A glutamine on one strand of the target, a bacterial WYL domain-containing protein, lay where two loops of the starting nanobody met its surface. Both CDR1 and CDR3 hydrogen-bonded to it, while CDR2 and the framework covered the rest of the site.

Target sequence: MANHYEIFISAIHGMKQVKITFDSKEKGIIERICIPFDFGQSRRYKDGLDRFHFYDLDSPDGKHNLSILPEQLHGLEIIEIPFEPKDYVNWTPNWIVVRDWGLYS

Starting nanobody: QVQLVESGGALVQPGGSLRLSCAASGFTFRGHSMRWYRQAPGKEREWVAYISRSGDTTYYEDSVKGRFTISRDDARNTVYLQMNSLKPEDTAVYYCAKSGFYGTSNAGTSWGQGTQVTVSS

Here is the predicted structure of the unmutated complex.
Amino acid sequence: MANHYEIFISAIHGMKQVKITFDSKEKGIIERICIPFDFGQSRRYKDGLDRFHFYDLDSPDGKHNLSILPEQLHGLEIIEIPFEPKDYVNWTPNWIVVRDWGLYS
Amino acid sequence: QVQLVESGGALVQPGGSLRLSCAASGFTFRGHSMRWYRQAPGKEREWVAYISRSGDTTYYEDSVKGRFTISRDDARNTVYLQMNSLKPEDTAVYYCAKSGFYGTSNAGTSWGQGTQVTVSS
């Protein structure tokens, strides 16, 4: 199986969009084009498990935050389409994965 | 307070091996995934390896795959990096890292002081 974490980290550093394929509990296997945000624990989930966190560009209902367990992620591909962090990050971030996003690091 | 203390760095010949240790305290170690980073002179700190809280999932940066192994010992609150077939480009200060939580004001990574690994003939 491909090393999704390594690809994810590379996309963050390269500021590139990604296409993900994952097992949505509600919708089955689906694809989304996303901005890669981070990988780590979140207080939203009591299980303490690390998740991939994305900004979902394809969100049908306008809820862009998408957090996926590694076992839910079936595919992750870098799309050679860049993004600018300022277009998606409107707060002062505290990222788990270290990156150089200028003012948005 | 969170403390991470790396040790085991040394000067070694190319092809050699080292085992790094990171003793952790000040947090519930078994509740967290752990990472190793490294920083070569004049370069940005880069990710090297990841281990999940259970230890069942590990990830590695491409240049170290097959040569480095991350492991953890929850009874000793320690994470390890076994480094084999060392190359000059592995020369760096190595840091272990504990992260906060995504989406919180205290999500930032906690670092140790680092341990120097030098690979030179």
């Amino acid at each position: 199986m491909a090393n999704h974490y390594e690809i994810f980290i590379s996309a963050i550093h390269g500021m590139k969009q990604v296409k993900i394929t994952f097992d949505s509990k509600e919708k089955g296997i689906i694809e989304r084009i996303c901005i890669p945000f981070d990988f780590g624990q979140s207080r939203r989930y009591k299980d303490g498990l690390d998740r991939f966190h994305f900004y979902d560009l394809d969100s049908p209902d306008g809820k862009h935050n998408l957090s996926i367990l590694p076992e839910q992620l079936h595919g992750l591909e870098i799309i050679e389409i860049p993004f600018e962090p300022k277009d998606y990050v409107n707060w002062t971030p505290n990222w788990i994965v270290v990156r150089d996003w200028g003012l948005y690091s | 307070q969170v403390q991470l203390v790396e040790s085991g760095g040394a000067l070694v010949q190319p092809g050699g091996s080292l085992r790094l240790s990171c003793a952790a305290s000040g947090f519930t170690f078994r509740g967290h995934s752990m990472r190793w980073y490294r920083q070569a002179p004049g370069k940005e700190r880069e990710w090297v390896a990841y281990i999940s809280r259970s230890g069942d999932t590990t990830y590695y940066e491409d240049s170290v795959k097959g040569r480095f192994t991350i492991s953890r010992d929850d009874a000793r609150n320690t994470v390890y990096l076994q480094m084999n077939s060392l190359k000059p480009e592995d020369t760096a200060v190595y840091y272990c890292a504990k992260s906060g939580f995504y989406g919180t004001s205290n999500a930032g990574t906690s670092w140790g002081q680092g341990t120097q690994v030098t690979v030179s003939s």

All structures here were modelled, and every effect on binding is a computed estimate that no experiment has checked. Residues are numbered sequentially along each chain.

## Mutant 1: Thr104→Ser and Ala107→Gly

With Thr104→Ser and Ala107→Gly in CDR3, the nanobody was predicted to bind better than the starting design. Thr104 had rested against target Arg43, and Ala107 against target Asn94. Ser104 only grazed those residues, but Gly107 hydrogen-bonded to Asn94 through its backbone. Smaller side chains may have let the loop settle closer, although neither substitution was tested alone. This mutant became the current lead.

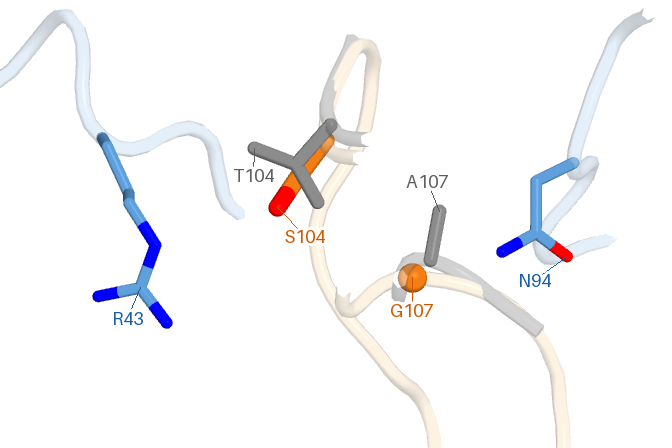
Thr104→Ser and Ala107→Gly are shown with old side chains in gray, new ones in orange, and target Arg43 and Asn94 in blue. Each close-up shows one of several predicted models, with close polar atoms joined by dashes; the text follows the consensus of the predictions, so the two can differ.

## Mutant 2: Thr109→Ile

Thr109→Ile in CDR3 improved the modelled interface greatly and was carried forward. The threonine had hydrogen-bonded to the backbone of target Ile96, whereas isoleucine lightly touched target Trp95, Ile96 and Val98. Next door, binder Gly108 gained a backbone-to-backbone hydrogen bond with target Asn94. A nonpolar side chain probably suited this hydrophobic stretch and helped the two backbones align.

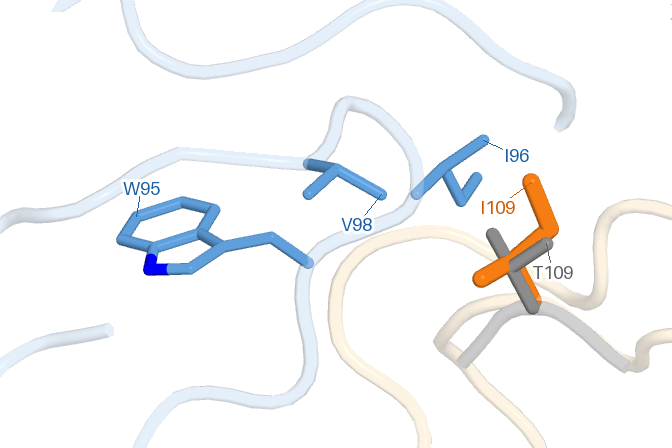
Thr109→Ile is shown beside target Trp95, Ile96 and Val98.

## Mutant 3: Gly107→Leu

Gly107→Leu ranked far below the current lead. The glycine's backbone bond to target Asn94 gave way to leucine packing against target Arg43. Binder Ser104 picked up a bond to Asn94, but binder Gly108 lost its own, suggesting that the extra bulk disturbed the loop's path.

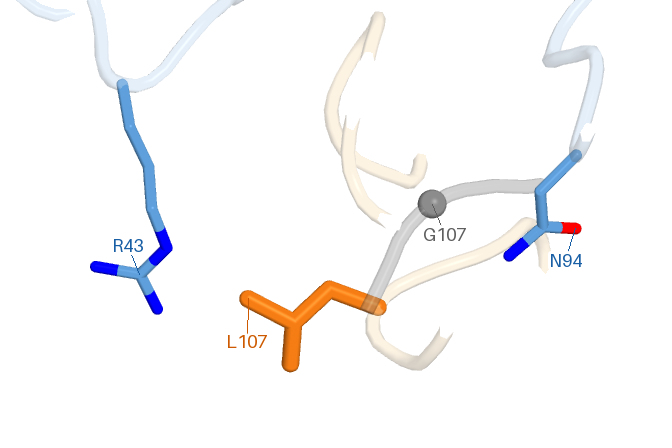
Gly107→Leu appears with target Arg43 and Asn94.

## Mutant 4: Tyr59→Arg

Predicted binding was much weaker after Tyr59→Arg in CDR2. The tyrosine had lain against target Tyr5 and Phe39, and the mutant could not be placed reliably on the target. A flexible, charged side chain was presumably a poor replacement in this aromatic cluster.

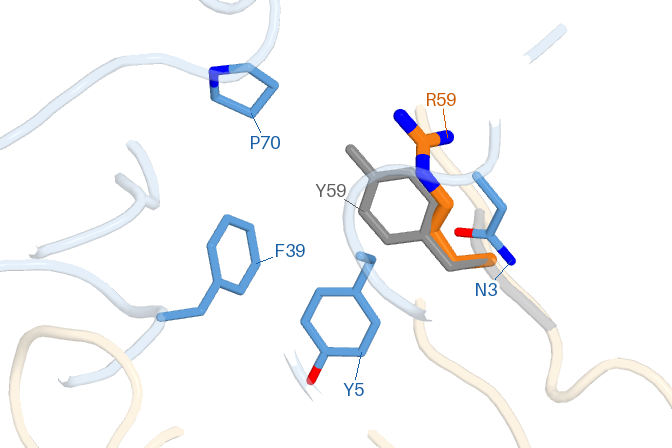
Tyr59→Arg is overlaid on the earlier pose, near target Tyr5 and Phe39.

## Mutant 5: Arg53→Lys and Tyr59→Ser

The CDR2 pair Arg53→Lys and Tyr59→Ser was far inferior by the score. Arg53 had packed against target Gly48 and bonded to its backbone; lysine bonded to the backbone of target Asp47 instead. Ser59 still reached target Tyr5 but not Phe39. The nanobody also shifted, losing the packing of its Tyr50 against target Asp50 and the bond from its Asp62 to target Glu6. Either substitution could have contributed.

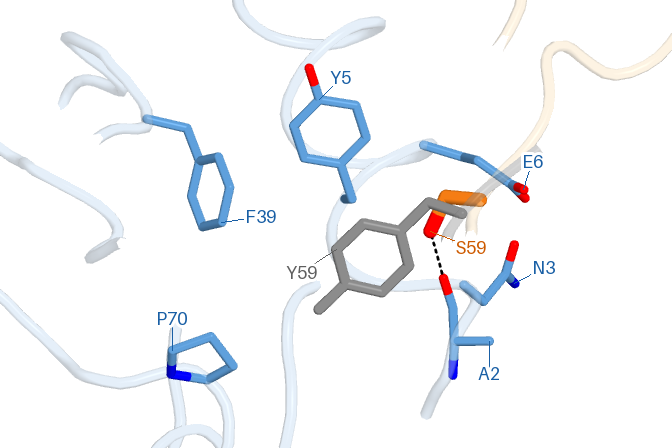
Tyr59→Ser is drawn with target residues including Tyr5, Glu6 and Phe39.

## Mutant 6: Arg53→Asn and Gly108→Tyr

Combining Arg53→Asn with Gly108→Tyr made the modelled interface deteriorate sharply. Asn53 preserved the hydrogen bond to target Gly48 but not the packing. Tyr108 leaned on target Asn94 in place of the glycine's backbone pairing. Since both positions gave something up, the cost could not be assigned to one.

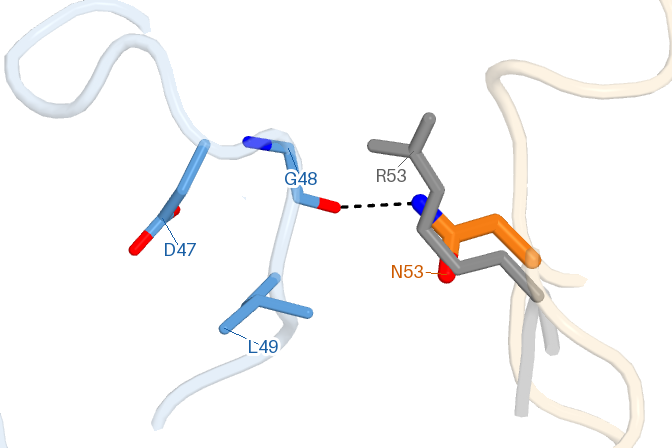
Arg53→Asn is shown beside target Asp47, Gly48 and Leu49.

## Mutant 7: Asn106→Asp

Asn106→Asp in CDR3 ranked higher and became part of the current lead. The asparagine had only brushed target Arg43, whereas aspartate formed a salt bridge with it. The two side chains are nearly the same size, so the gain most likely came from adding a complementary charge without crowding the loop.

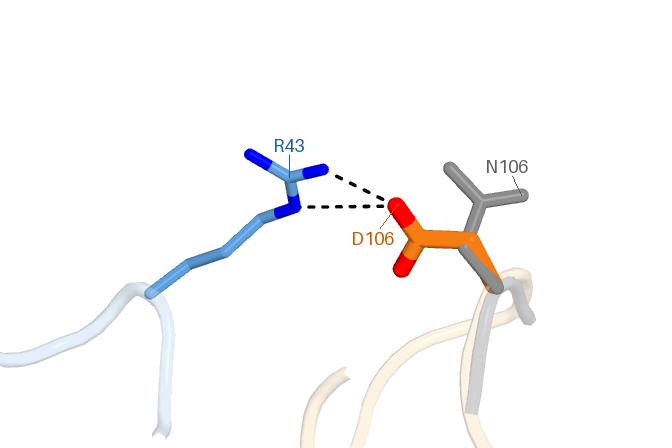
Asn106→Asp appears with target Arg43.

## Mutant 8: Tyr50→Arg

The CDR2 mutant Tyr50→Arg was predicted to bind much worse. Tyr50 had packed against target Phe39 and Asp50 and hydrogen-bonded to the latter. Arginine could in principle pair with that aspartate, yet no dependable binding mode emerged. An opposite charge apparently could not replace the ring and its hydroxyl.

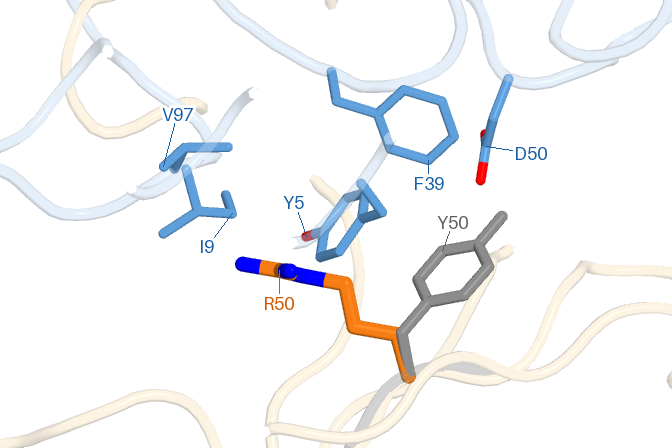
Tyr50→Arg is overlaid on the earlier pose, near target Tyr5, Phe39 and Asp50.

## Mutant 9: Tyr50→Asn

Tyr50→Asn ranked far lower than the current lead. The nanobody adopted a different pose, in which Asn50 met target Val98 and the backbone of target Arg99 rather than Phe39 and Asp50. Together with the arginine result, this suggested that the tyrosine helped fix the binder's orientation.

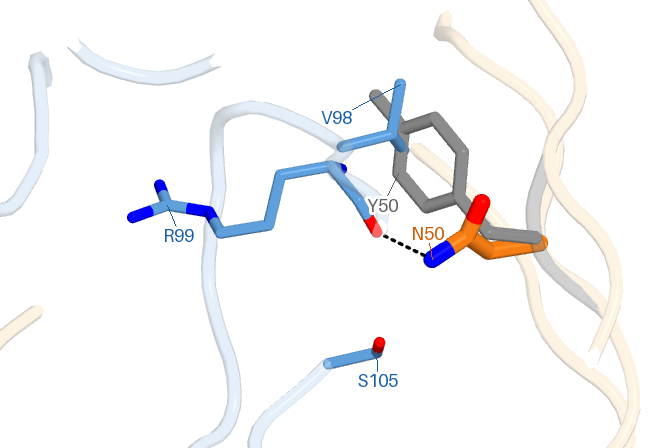
Tyr50→Asn is shown near target Val98 and Arg99, with the old binder laid onto the new pose.

## Mutant 10: Tyr59→Ser

On its own, Tyr59→Ser weakened predicted binding greatly. Where the ring had covered target Tyr5 and Phe39, serine made only a glancing contact with Tyr5. This substitution was therefore costly even with binder Arg53 intact, probably because serine was too small to fill the space against the aromatic patch.

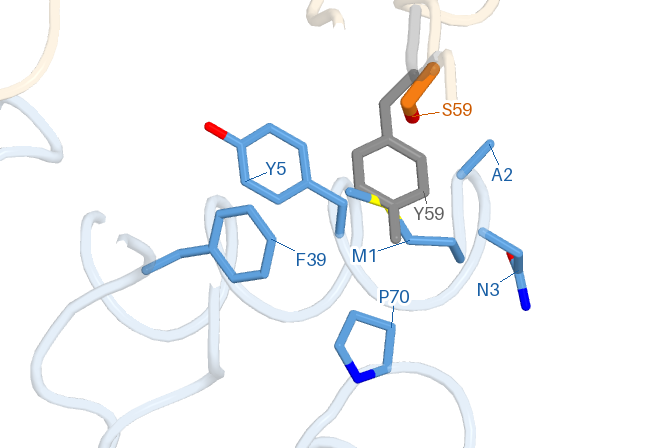
Tyr59→Ser is drawn with target residues including Tyr5, Phe39 and Pro70.

## Mutant 11: Gly31→Thr and Gly107→Thr

Gly31→Thr in CDR1, together with Gly107→Thr in CDR3, was markedly inferior by the score. The two positions kept their backbone bonds to target Gln41 and Asn94, respectively. Elsewhere, binder Arg53 let go of target Gly48, and binder Gly108 lost its pairing with Asn94. New contacts, including a salt bridge from binder Arg35 to target Asp50, did not compensate. Branched side chains may have displaced neighbouring parts of the loops.

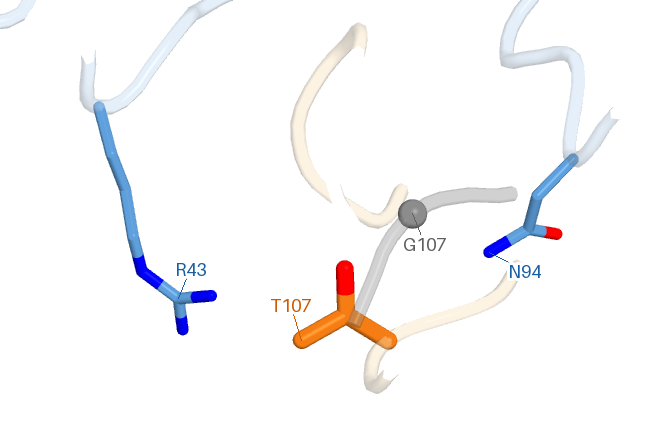
Gly107→Thr appears with target Arg43 and Asn94.

## Mutant 12: Ile109→Trp

The modelled interface deteriorated greatly with Ile109→Trp. Tryptophan pressed on target Ile96 more fully than isoleucine had, and the binder gained packing against target Leu49 and Phe37. However, binder Tyr37 lost target Val98, and binder Arg53 lost target Gly48. Accommodating the large ring seemed to unsettle distant parts of the interface.

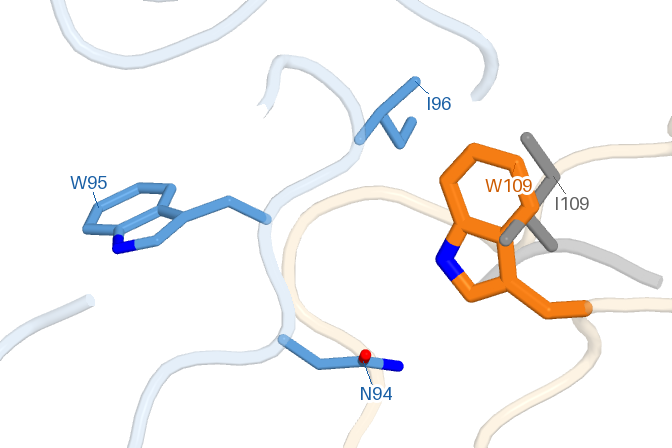
Ile109→Trp is shown near target Asn94, Trp95 and Ile96, with the old binder laid onto the new pose.

## Mutant 13: Gly108→Asp

Gly108→Asp gave much weaker predicted binding. The backbone pairing with target Asn94 disappeared, leaving the aspartate scarcely in contact with it. Glycine permits close approaches and backbone angles that other residues resist, and the pairing plausibly depended on that freedom.

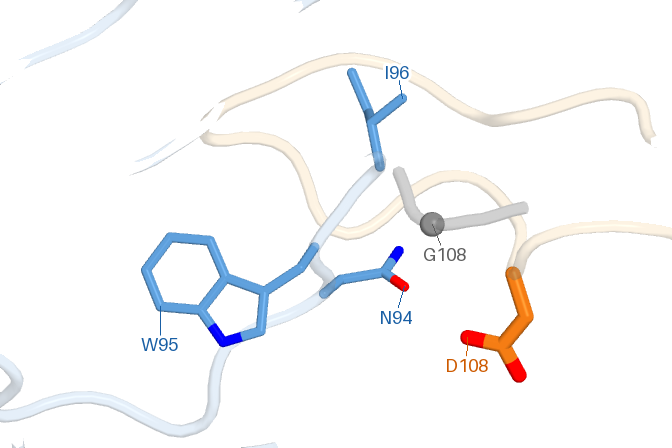
Gly108→Asp is shown beside target Asn94, Trp95 and Ile96.

## Mutant 14: Ser99→Thr

Ser99→Thr, near the start of CDR3, ranked far lower. Both side chains sat against target Ile96. Binder Arg53 lost its bond to target Gly48, while binder Ser33 and Arg35 gained polar contacts with target Gln41 and Asp50, respectively. These exchanges did not clearly explain so large a penalty for one methyl group.

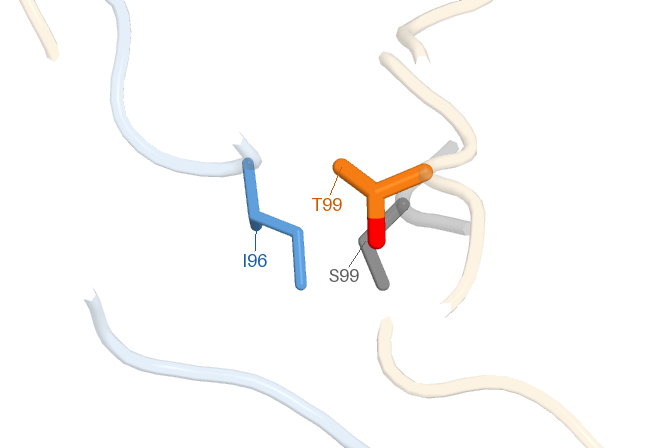
Ser99→Thr appears with target Ile96.

## Mutant 15: Tyr50→Asn and Phe101→Asp

A mutant carrying Tyr50→Asn and Phe101→Asp was predicted to bind far worse. The pose changed, with Asn50 again moving to target Val98 and Arg99. In CDR3, Phe101 had spanned target Gln41, Ser42 and Arg43, but aspartate no longer packed against Gln41. Because Tyr50→Asn alone had been very costly, the aspartate's own effect remained unclear.

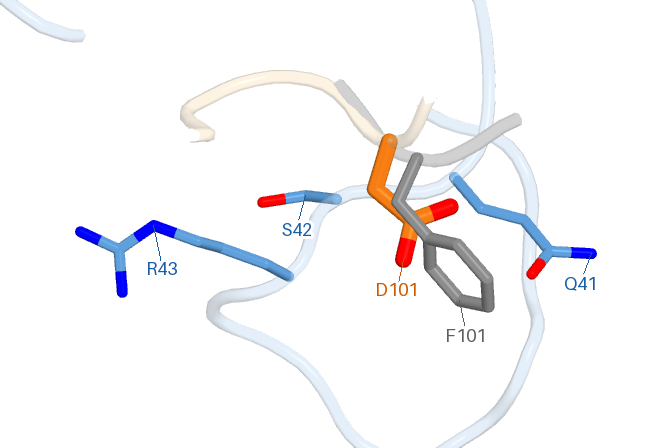
Phe101→Asp is drawn with target Gln41, Ser42 and Arg43.

## Mutant 16: Phe101→Leu and Gly108→Met

With Phe101→Leu and Gly108→Met, the modelled interface deteriorated substantially. Leucine retained target Gln41 and Arg43 but not Ser42, which binder Tyr102 now touched. Methionine replaced the backbone pairing at target Asn94 with packing, and binder Ser99 came away from target Ile96. The result fitted a need for glycine at position 108, although the leucine may have shared the blame.

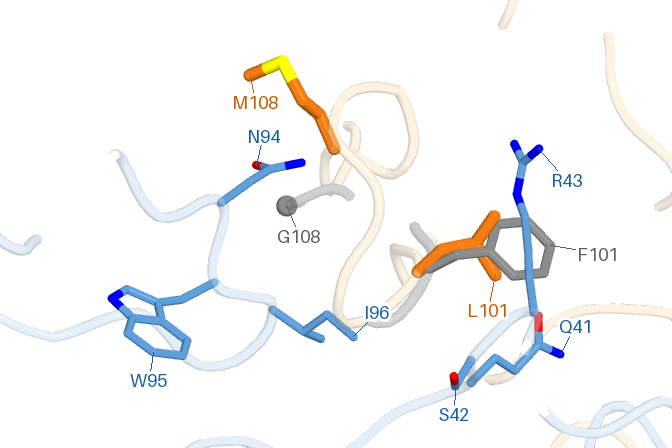
Phe101→Leu and Gly108→Met appear with target Gln41 to Arg43 and Asn94 to Ile96.

## Mutant 17: Ser104→Thr and Gly108→Val

Ser104→Thr plus Gly108→Val was far inferior by the score. In the current lead, Ser104 skimmed target Arg43 and Asn94, and Gly108 paired with the Asn94 backbone. The mutant's placement was too uncertain for its contacts to be read. Earlier results made the lost glycine a likely cause, without clearing the threonine.

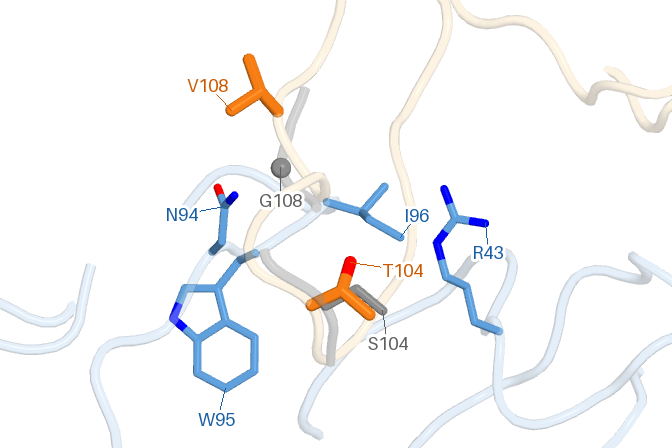
Ser104→Thr and Gly108→Val are shown with target Arg43 and Asn94 to Ile96.

## Mutant 18: Tyr59→Met and Tyr102→Leu

Predicted binding became much weaker with Tyr59→Met and Tyr102→Leu. Tyr59 had covered target Tyr5 and Phe39, while Tyr102 in CDR3 had rested on target Asp38 and His53 and paired with the Gln41 backbone. Modelling gave no trustworthy arrangement for the mutant. Hydrophobicity alone was apparently insufficient at one or both positions.

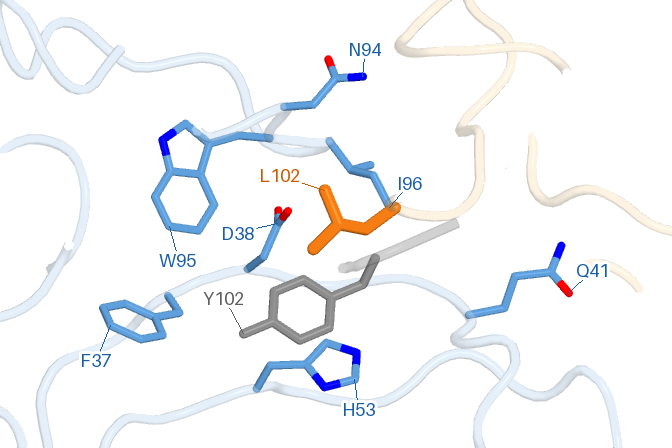
Tyr102→Leu is overlaid on the earlier pose, near target Phe37, Asp38, Gln41 and His53.

## Mutant 19: Arg35→Ile

Arg35→Ile in CDR1 was predicted to bind better and was kept. Arginine had hydrogen-bonded to the backbone of target Phe39, whereas isoleucine made no lasting target contact. Binder Trp47 now reached target Ile9, binder Tyr50 reached target Tyr5, and binder Gly100 paired with the backbone of target Gln41. In exchange, binder Tyr50 and Ser99 stopped packing against target Asp50 and Ile96, and binder Gly107 lost its bond to target Asn94. The benefit was probably indirect, with a shorter, uncharged side chain letting its neighbours resettle.

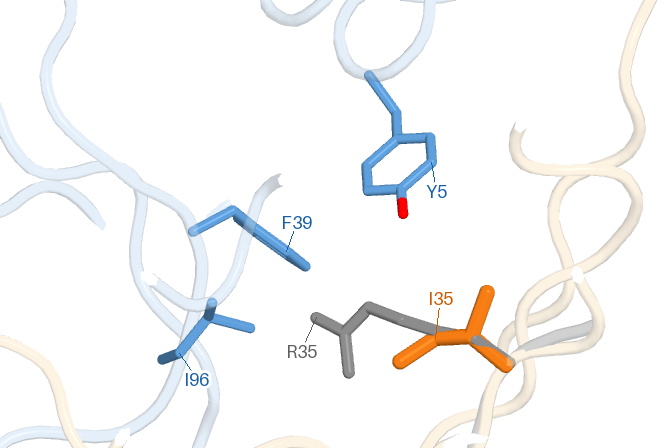
Arg35→Ile is shown with target Tyr5, Phe39 and Ile96.

## The resulting design

The best design overall was mutant 19, which carried Arg35→Ile, Thr104→Ser, Asn106→Asp, Ala107→Gly and Thr109→Ile. It ranked far higher than the start, and its interface was modelled with confidence.

Final nanobody: QVQLVESGGALVQPGGSLRLSCAASGFTFRGHSMIWYRQAPGKEREWVAYISRSGDTTYYEDSVKGRFTISRDDARNTVYLQMNSLKPEDTAVYYCAKSGFYGSSDGGISWGQGTQVTVSS

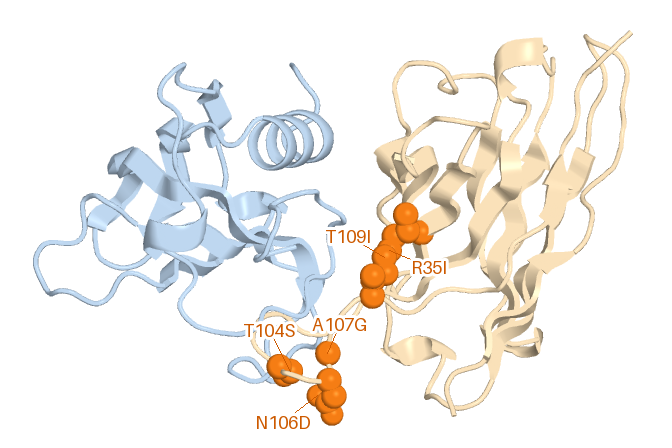
The whole complex is shown with the target in pale blue, the binder in pale orange, and side chains that differ from the start as orange spheres.

The predictions favored a binder built around aromatic contacts. Its Tyr50 and Tyr59 covered target Tyr5 and Phe39, with Tyr50 also bonding to target Asp50. Its Phe101 and Tyr102 lay along the target from Phe37 to Arg43, supported by backbone pairing at Gln41, although neither was changed alone. Binder Arg53 held the target loop at Gly48. In the framework, which was never varied, Trp47 met the target helix, and Tyr37 and Trp111 met target Val98.

Within CDR3, the predictions favored aspartate at 106 opposite target Arg43, a medium-sized hydrophobic residue at 109 against target Ile96, and small residues nearby: serine at 99, glycine at 107 and 108, and, less certainly, serine at 104. At binder position 35, isoleucine was preferred to arginine. The changes to avoid were removing either CDR2 tyrosine at 50 or 59, adding side chains at 107 or 108, and enlarging positions 99 or 109 beyond serine and isoleucine, even where the substitution created a new contact.